The target, a Fido domain-containing protein from a Candidatus Aenigmatarchaeota archaeon: MNSEYIISKDQIKWINRKYGGGLRSDAEIESALHLGKGKSAFRKIAYLWRAILVGHPFTDGNKRTALITALTMLKACKIKTGKKVNENLVSGIRKIAGENVTNVNRIERLIRYAVTGD

The starting binder, an antibody Fv: VH: QVQLQESGPGLVKPSETLSLTCTVSGFSISNYYWSWIRQPPGKGLEWIGYISYSGNTNFHSPLKSRVTISVDTSKNQFSLKLSSVTAADTAVYYCAKGGDADDLLRNVARGFDYWGQGTLVTVSS VL: DIQMTQSPSSLSASVGDRVTITCRASENIIGLLAWYQQKQGKAPKLLLYAFGNLEDGVPSRFSGSGSGTDYTLTISSLQPEDFATYFCQHVPGGSQTFGQGTKLEIK

Computed backbone of the complex, before any changes:
Amino acid sequence: MNSEYIISKDQIKWINRKYGGGLRSDAEIESALHLGKGKSAFRKIAYLWRAILVGHPFTDGNKRTALITALTMLKACKIKTGKKVNENLVSGIRKIAGENVTNVNRIERLIRYAVTGD
Amino acid sequence: QVQLQESGPGLVKPSETLSLTCTVSGFSISNYYWSWIRQPPGKGLEWIGYISYSGNTNFHSPLKSRVTISVDTSKNQFSLKLSSVTAADTAVYYCAKGGDADDLLRNVARGFDYWGQGTLVTVSS
Amino acid sequence: DIQMTQSPSSLSASVGDRVTITCRASENIIGLLAWYQQKQGKAPKLLLYAFGNLEDGVPSRFSGSGSGTDYTLTISSLQPEDFATYFCQHVPGGSQTFGQGTKLEIK
């Protein structure tokens, strides 16, 4: 498994198209992918979640795109997910979007908690 | 304990309306999509449609003109009406729980996790 | 509209066999696919949901794989209780997206 490039900008944009969105700008997604190089899976997801959930690169479907992006990356890293993990990820997404959480450390902690349950 | 239970007449005459109710226990009917699925004897599954708590619906296109799905939150129930039935509508009818209907985010990764036992409805003279 | 095409339509196998059932989507569905088991006379039971996640209470001999348009359900060592019909479904939303089914029979 190659943890450095587990999702591309084009794959994220393609995910969003399934939920009816249009692209405003992919600049923040590109920056998030760069910042995530050499980081853990949780940190990579955290940068992307900030870009998608707060940066709003899409006209619609930002939350759904963020969820599917995370699940795709966790699957690629062979990190177990399931009903509880998925529900906790959704709760984290709603908190980040609703409170405009920009602190990447806090976003990463929400993701780690969602996956580990601790 | 979570249960879904279909109820309604097992025999319906051609041209009449098939009417079924699903009673949900162990979950509030709020916050989920609720679907009707049918299975003609010896055949595959056919999704009929869903309703959300808030009344949003979507239906399988070939059936859309004949289908009504409604929800009664006070009774924790949802219902199917299928009008102008023919022998082709003979099937086992299932109700099923989908993902969170008022939060499309939770729907994107789930299938139908709870099903009723099913009830056979025969359309016959 | 996304069409789901299963193969084979039926399959004979013996207890202990490794069994695979395939499902092809008419377009890329990015792992958003569920698998169901239906025993004769009973309601379908969810086995796997999106990204090959195993539903609680489902034995670990069941697994899902695939990407893009091509997906596979695998039973690593067939048990007597696994003889059933299997369906795939594109998630979310279930609309006209069930496969036709694969009947798994005892050899």

The site was mostly helical. Target Trp14, Ile15 and Tyr19 formed one hydrophobic patch and Leu67, Ile68 and Leu71 another, amid positively charged Lys18, Arg64, Lys75 and Lys83. Antibody residues carry H: or L: for the heavy or light chain, numbered sequentially along each; unprefixed residues belong to the target. All structures and changes in binding here were computed, and none was measured.

The first candidate changed H:Arg106 to Tyr in CDR-H3 and L:Tyr49 to Gln in the framework. The arginine had no stable partner, and the tyrosine only grazed Lys83. Predicted binding was essentially unchanged. H:Tyr106 lay against Glu87 and Val90 while L:Gln49 made no lasting contact. The starting design remained the template, the best so far and the basis for further substitutions.

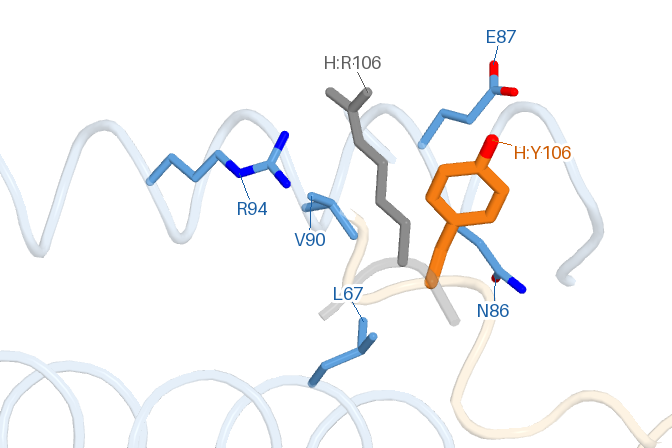
H:Arg106 to Tyr, with the old side chain gray, the new one orange, and target residues including Glu87 and Val90 blue. The close-ups each come from a single predicted structure, whose polar contacts are dashed; the text follows the consensus of the predictions, so the two can differ.

Next came H:Arg110 to Tyr in CDR-H3 with L:Gly52 to Arg in CDR-L2. Neither original residue consistently touched the target. Computed binding went down, and the complex could not be modelled reliably. An arginine near Lys75 may have been repelled, but either substitution could have been responsible.

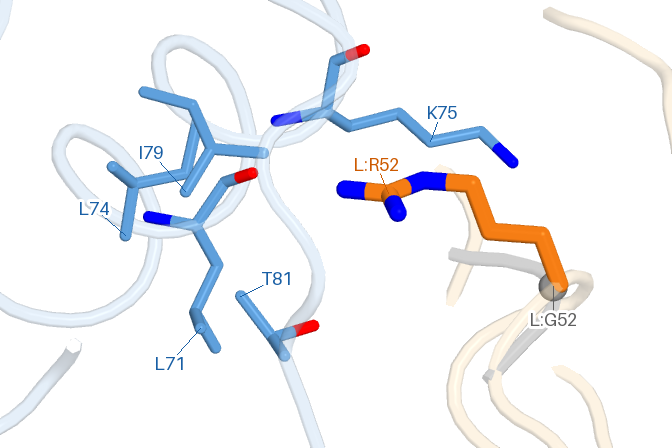
L:Gly52 to Arg, overlaid on the template's pose near Leu71, Leu74 and Lys75.

L:Gly31 to His added a side chain at a CDR-L1 position that had no regular contact. Predicted affinity rose, and this became the template. The histidine rested against Lys75, probably filling empty space. In CDR-L3, L:His90 also gained a hydrogen bond to Lys18, and L:Pro92 met Tyr19.

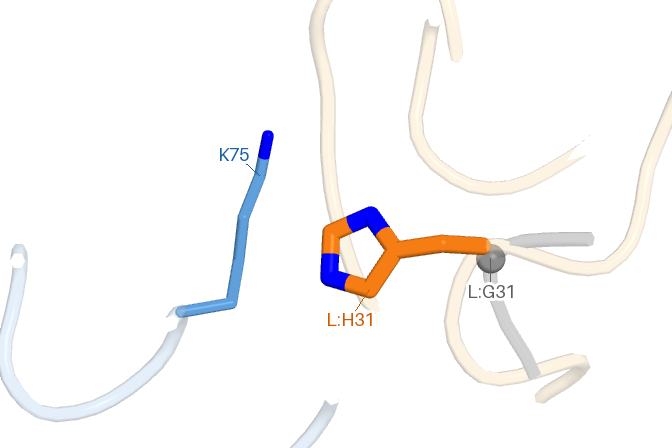
L:Gly31 to His beside Lys75.

L:His31 to Arg then replaced the ring resting on Lys75. Predicted affinity fell sharply, and no dependable binding geometry emerged. A long, positive side chain plausibly suited the neighboring lysine much less than a compact, mostly neutral histidine did.

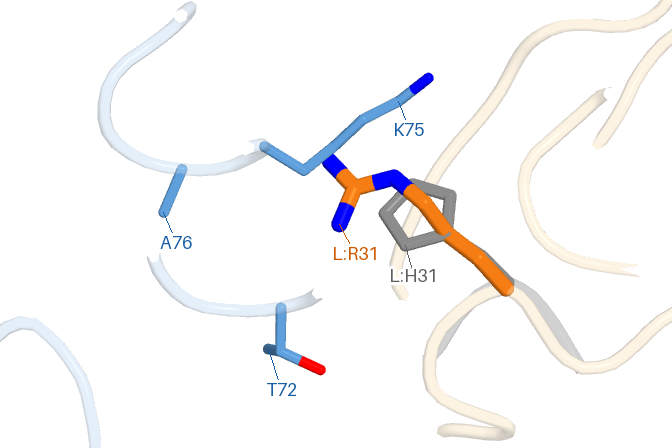
L:His31 to Arg, placed on the template's pose with Thr72, Lys75 and Ala76.

In CDR-L2, L:Asp56 to Pro altered a residue that formed a salt bridge with Lys83. The substitution was predicted to weaken binding. Proline found no partner, and the L:His90 bond to Lys18 also disappeared. Losing the charge pair was a likely cost, though proline could also have strained the loop.

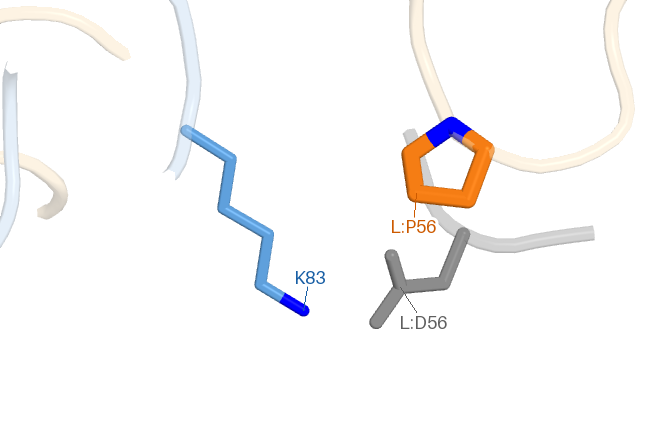
L:Asp56 to Pro beside Lys83.

L:Asn28 to Thr changed a CDR-L1 residue that brushed Gln11 and Trp14. Predicted binding was reduced. Threonine kept only a faint touch on Trp14, and although L:Ile30 reached Gln11, L:His90 lost its bond to Lys18. The penalty may therefore have been indirect.

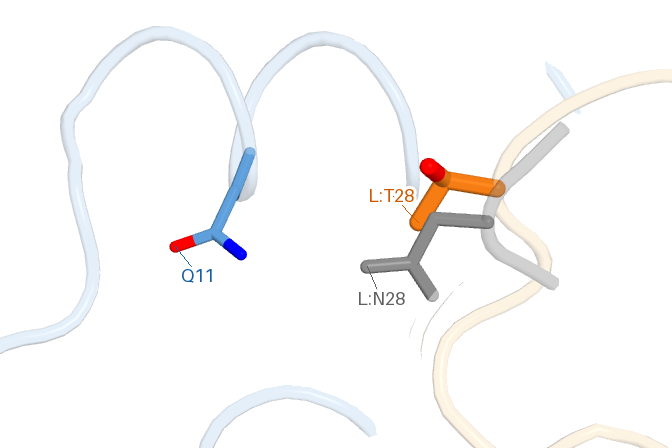
L:Asn28 to Thr near Gln11.

Another candidate combined L:Asp56 to Leu with L:Pro92 to Asp, replacing partners of Lys83 and Tyr19, respectively. Computed binding went down. L:Asp92 made a salt bridge to Lys18, but the Lys83 bridge and the L:His90 hydrogen bond were gone. The new charge pair apparently did not repay those losses.

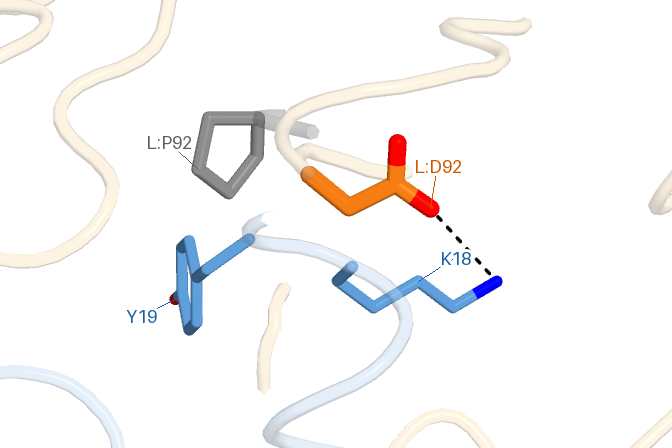
L:Pro92 to Asp with Lys18 and Tyr19.

L:Phe51 to Ser in CDR-L2 arrived with L:Gly93 to Ser in CDR-L3. The phenylalanine had covered Ile68, Leu71 and Thr72, while the glycine skimmed Lys18. The pair was expected to reduce affinity greatly, and the antibody's placement became uncertain. Removing an aromatic ring from the hydrophobic patch seemed the likelier cause, although neither substitution was tested alone.

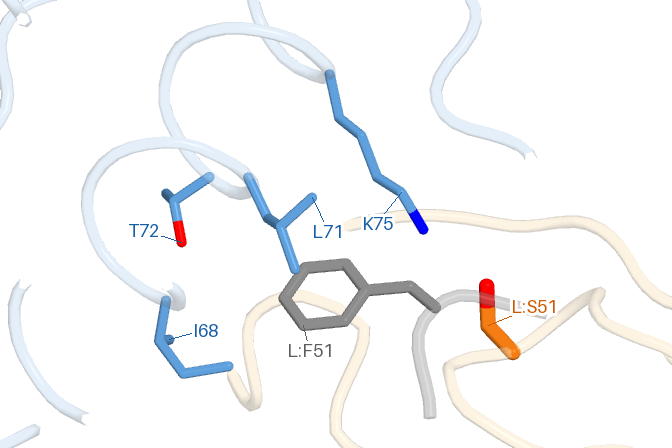
L:Phe51 to Ser with Ile68, Leu71, Thr72 and Lys75.

H:Arg106 to Ile was paired with L:Pro92 to Ile. The arginine still lacked a partner, and the proline sat against Tyr19. Predicted binding was improved, and both entered the template. L:Ile92 contacted Lys18 as well as Tyr19, whereas H:Ile106 made no persistent contact. Nearby, H:Leu105 gained Lys63, Arg64 and Val90 as H:Leu104 withdrew from Lys63, Arg64 and Leu67. Better packing in either loop could have explained the gain.

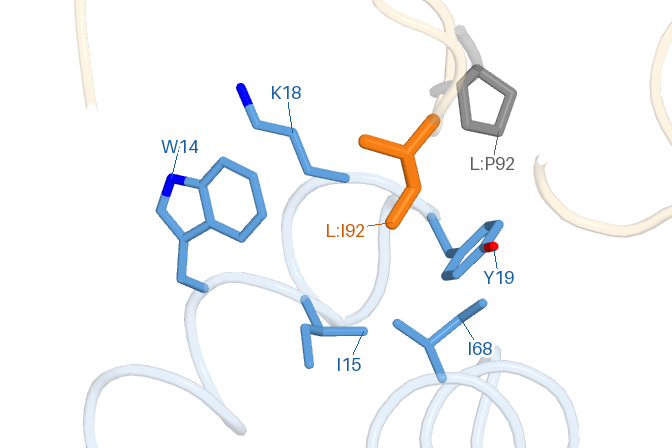
L:Pro92 to Ile among Trp14, Ile15, Lys18 and Tyr19.

H:Val108 to Phe enlarged a CDR-H3 residue nestled against Tyr19, Leu67 and Ile68. Predicted affinity fell. The ring reached Leu71 but left Tyr19, and H:Leu105 lost Lys63 and Ile93. The extra bulk probably shifted a loop that valine had already fitted well.

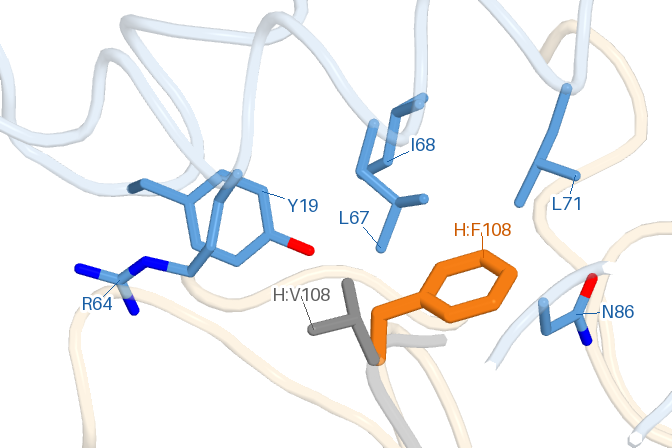
H:Val108 to Phe among Tyr19, Leu67, Ile68 and Leu71.

H:Tyr33 to His in CDR-H1 came with L:Gly93 to Ala. The tyrosine had hydrogen-bonded to Arg64, and the glycine lightly touched Lys18 and Tyr19. Computed binding stayed about level, so the template was kept. Histidine lost the bond while alanine settled against Tyr19, and these effects may have cancelled.

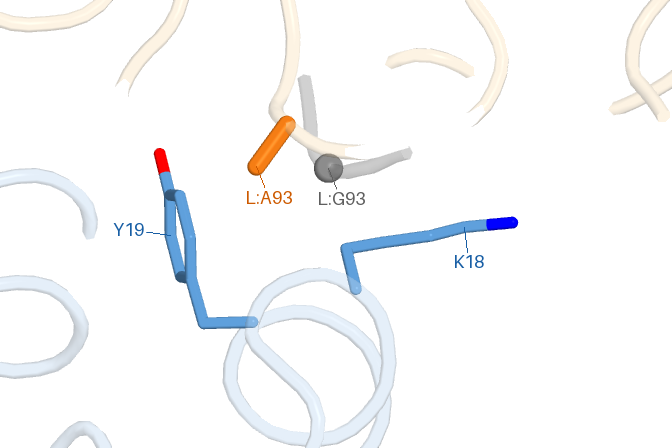
L:Gly93 to Ala beside Lys18 and Tyr19.

L:Asn28 to Asp revisited the residue at the fringe of Gln11 and Trp14. Predicted affinity hardly moved, and the substitution was not retained. Aspartate sat more firmly against Trp14, and H:Leu104 reached Arg94; the contacts did not explain why no benefit followed.

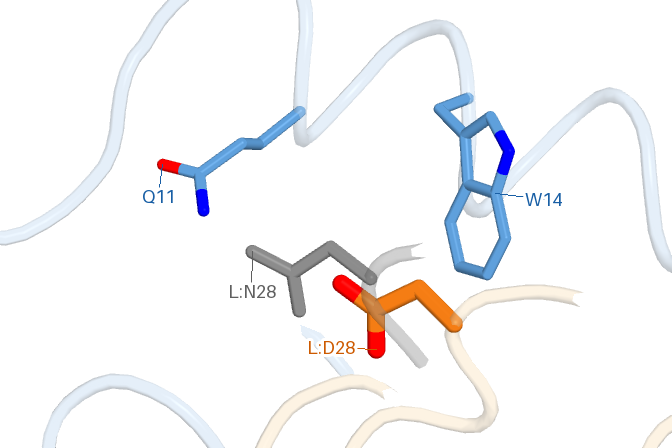
L:Asn28 to Asp near Gln11 and Trp14.

The following candidate joined H:Asp103 to Asn in CDR-H3 with L:Ile30 to Phe in CDR-L1. The aspartate had marginal contact with Arg94, and the isoleucine lay on Trp14 and Ile15. Together the substitutions were predicted to strengthen binding, and both were carried forward. L:Phe30 kept those partners and added Gln11, H:Asn103 grazed Arg64 and Arg94, and the adjacent leucines rearranged their contacts. The broader ring may have covered its patch better, but its contribution was not isolated.

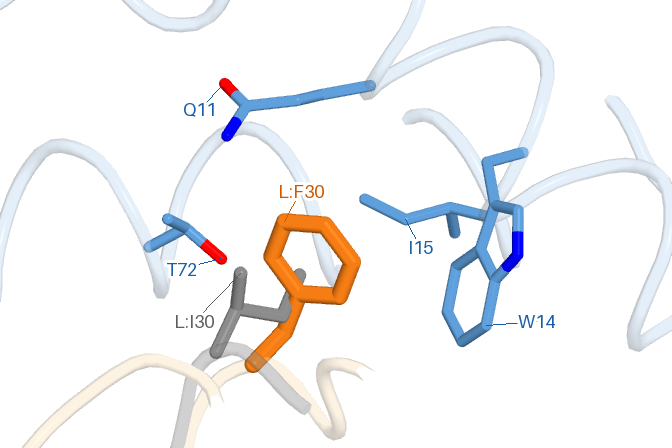
L:Ile30 to Phe with Gln11, Trp14, Ile15 and Thr72.

H:Ala109 to Leu lengthened a CDR-H3 side chain that just reached Asn86. Computed binding went up, making this the template. Leucine pressed against Leu71 and Asn86, probably filling room that alanine had left open. H:Asn103 also gained a hydrogen bond to Arg94, and H:Leu105 returned to Lys63 and Arg64 as H:Leu104 left Lys63 and Val90.

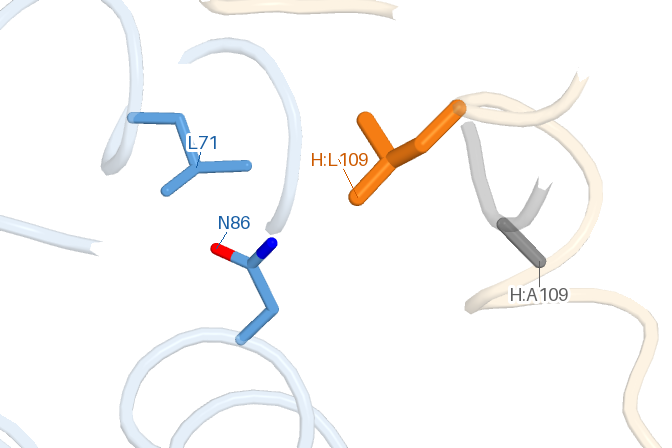
H:Ala109 to Leu beside Leu71 and Asn86, with the previous binder overlaid on the new pose.

That candidate was the best overall, with predicted binding far stronger than at the start: VH: QVQLQESGPGLVKPSETLSLTCTVSGFSISNYYWSWIRQPPGKGLEWIGYISYSGNTNFHSPLKSRVTISVDTSKNQFSLKLSSVTAADTAVYYCAKGGDADNLLINVLRGFDYWGQGTLVTVSS VL: DIQMTQSPSSLSASVGDRVTITCRASENIFHLLAWYQQKQGKAPKLLLYAFGNLEDGVPSRFSGSGSGTDYTLTISSLQPEDFATYFCQHVIGGSQTFGQGTKLEIK

It carried H:Asp103 to Asn, H:Arg106 to Ile, H:Ala109 to Leu, L:Ile30 to Phe, L:Gly31 to His and L:Pro92 to Ile, and its interface was modelled with confidence.

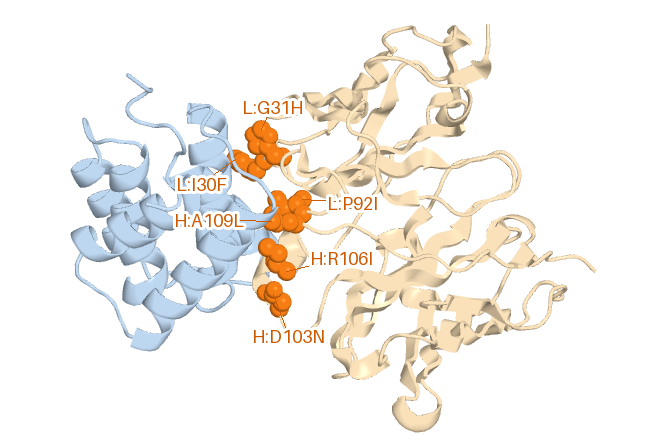
The final complex, with the target pale blue, the binder pale orange, and side chains that differ from the start as orange spheres.

Against this target, the predictions favored well-fitted hydrophobic packing. CDR-H3 supplied aliphatic side chains: H:Leu105 against Leu67, Val90 and Ile93, a compact H:Val108 against Tyr19 and Ile68, and H:Leu109 against Leu71. The light chain supplied rings, with L:Phe51 on Leu71 and Thr72 and L:His31 on Lys75. Around Trp14, the favored design used nonpolar L:Phe30 and L:Ile92, although each arrived with another substitution. Polar support came from an acidic L:Asp56 at Lys83 and a hydrogen bond from H:Asn103 to Arg94.

The predictions argued against arginine near Lys75, a bulky ring in place of H:Val108, threonine in place of L:Asn28, giving up the Lys83 salt bridge and, probably, shrinking L:Phe51. Despite the site's positive charge, neither candidate that added an aspartate improved predicted binding. The clearest computed gains came from growing small residues into larger, uncharged ones that reached the target's helices.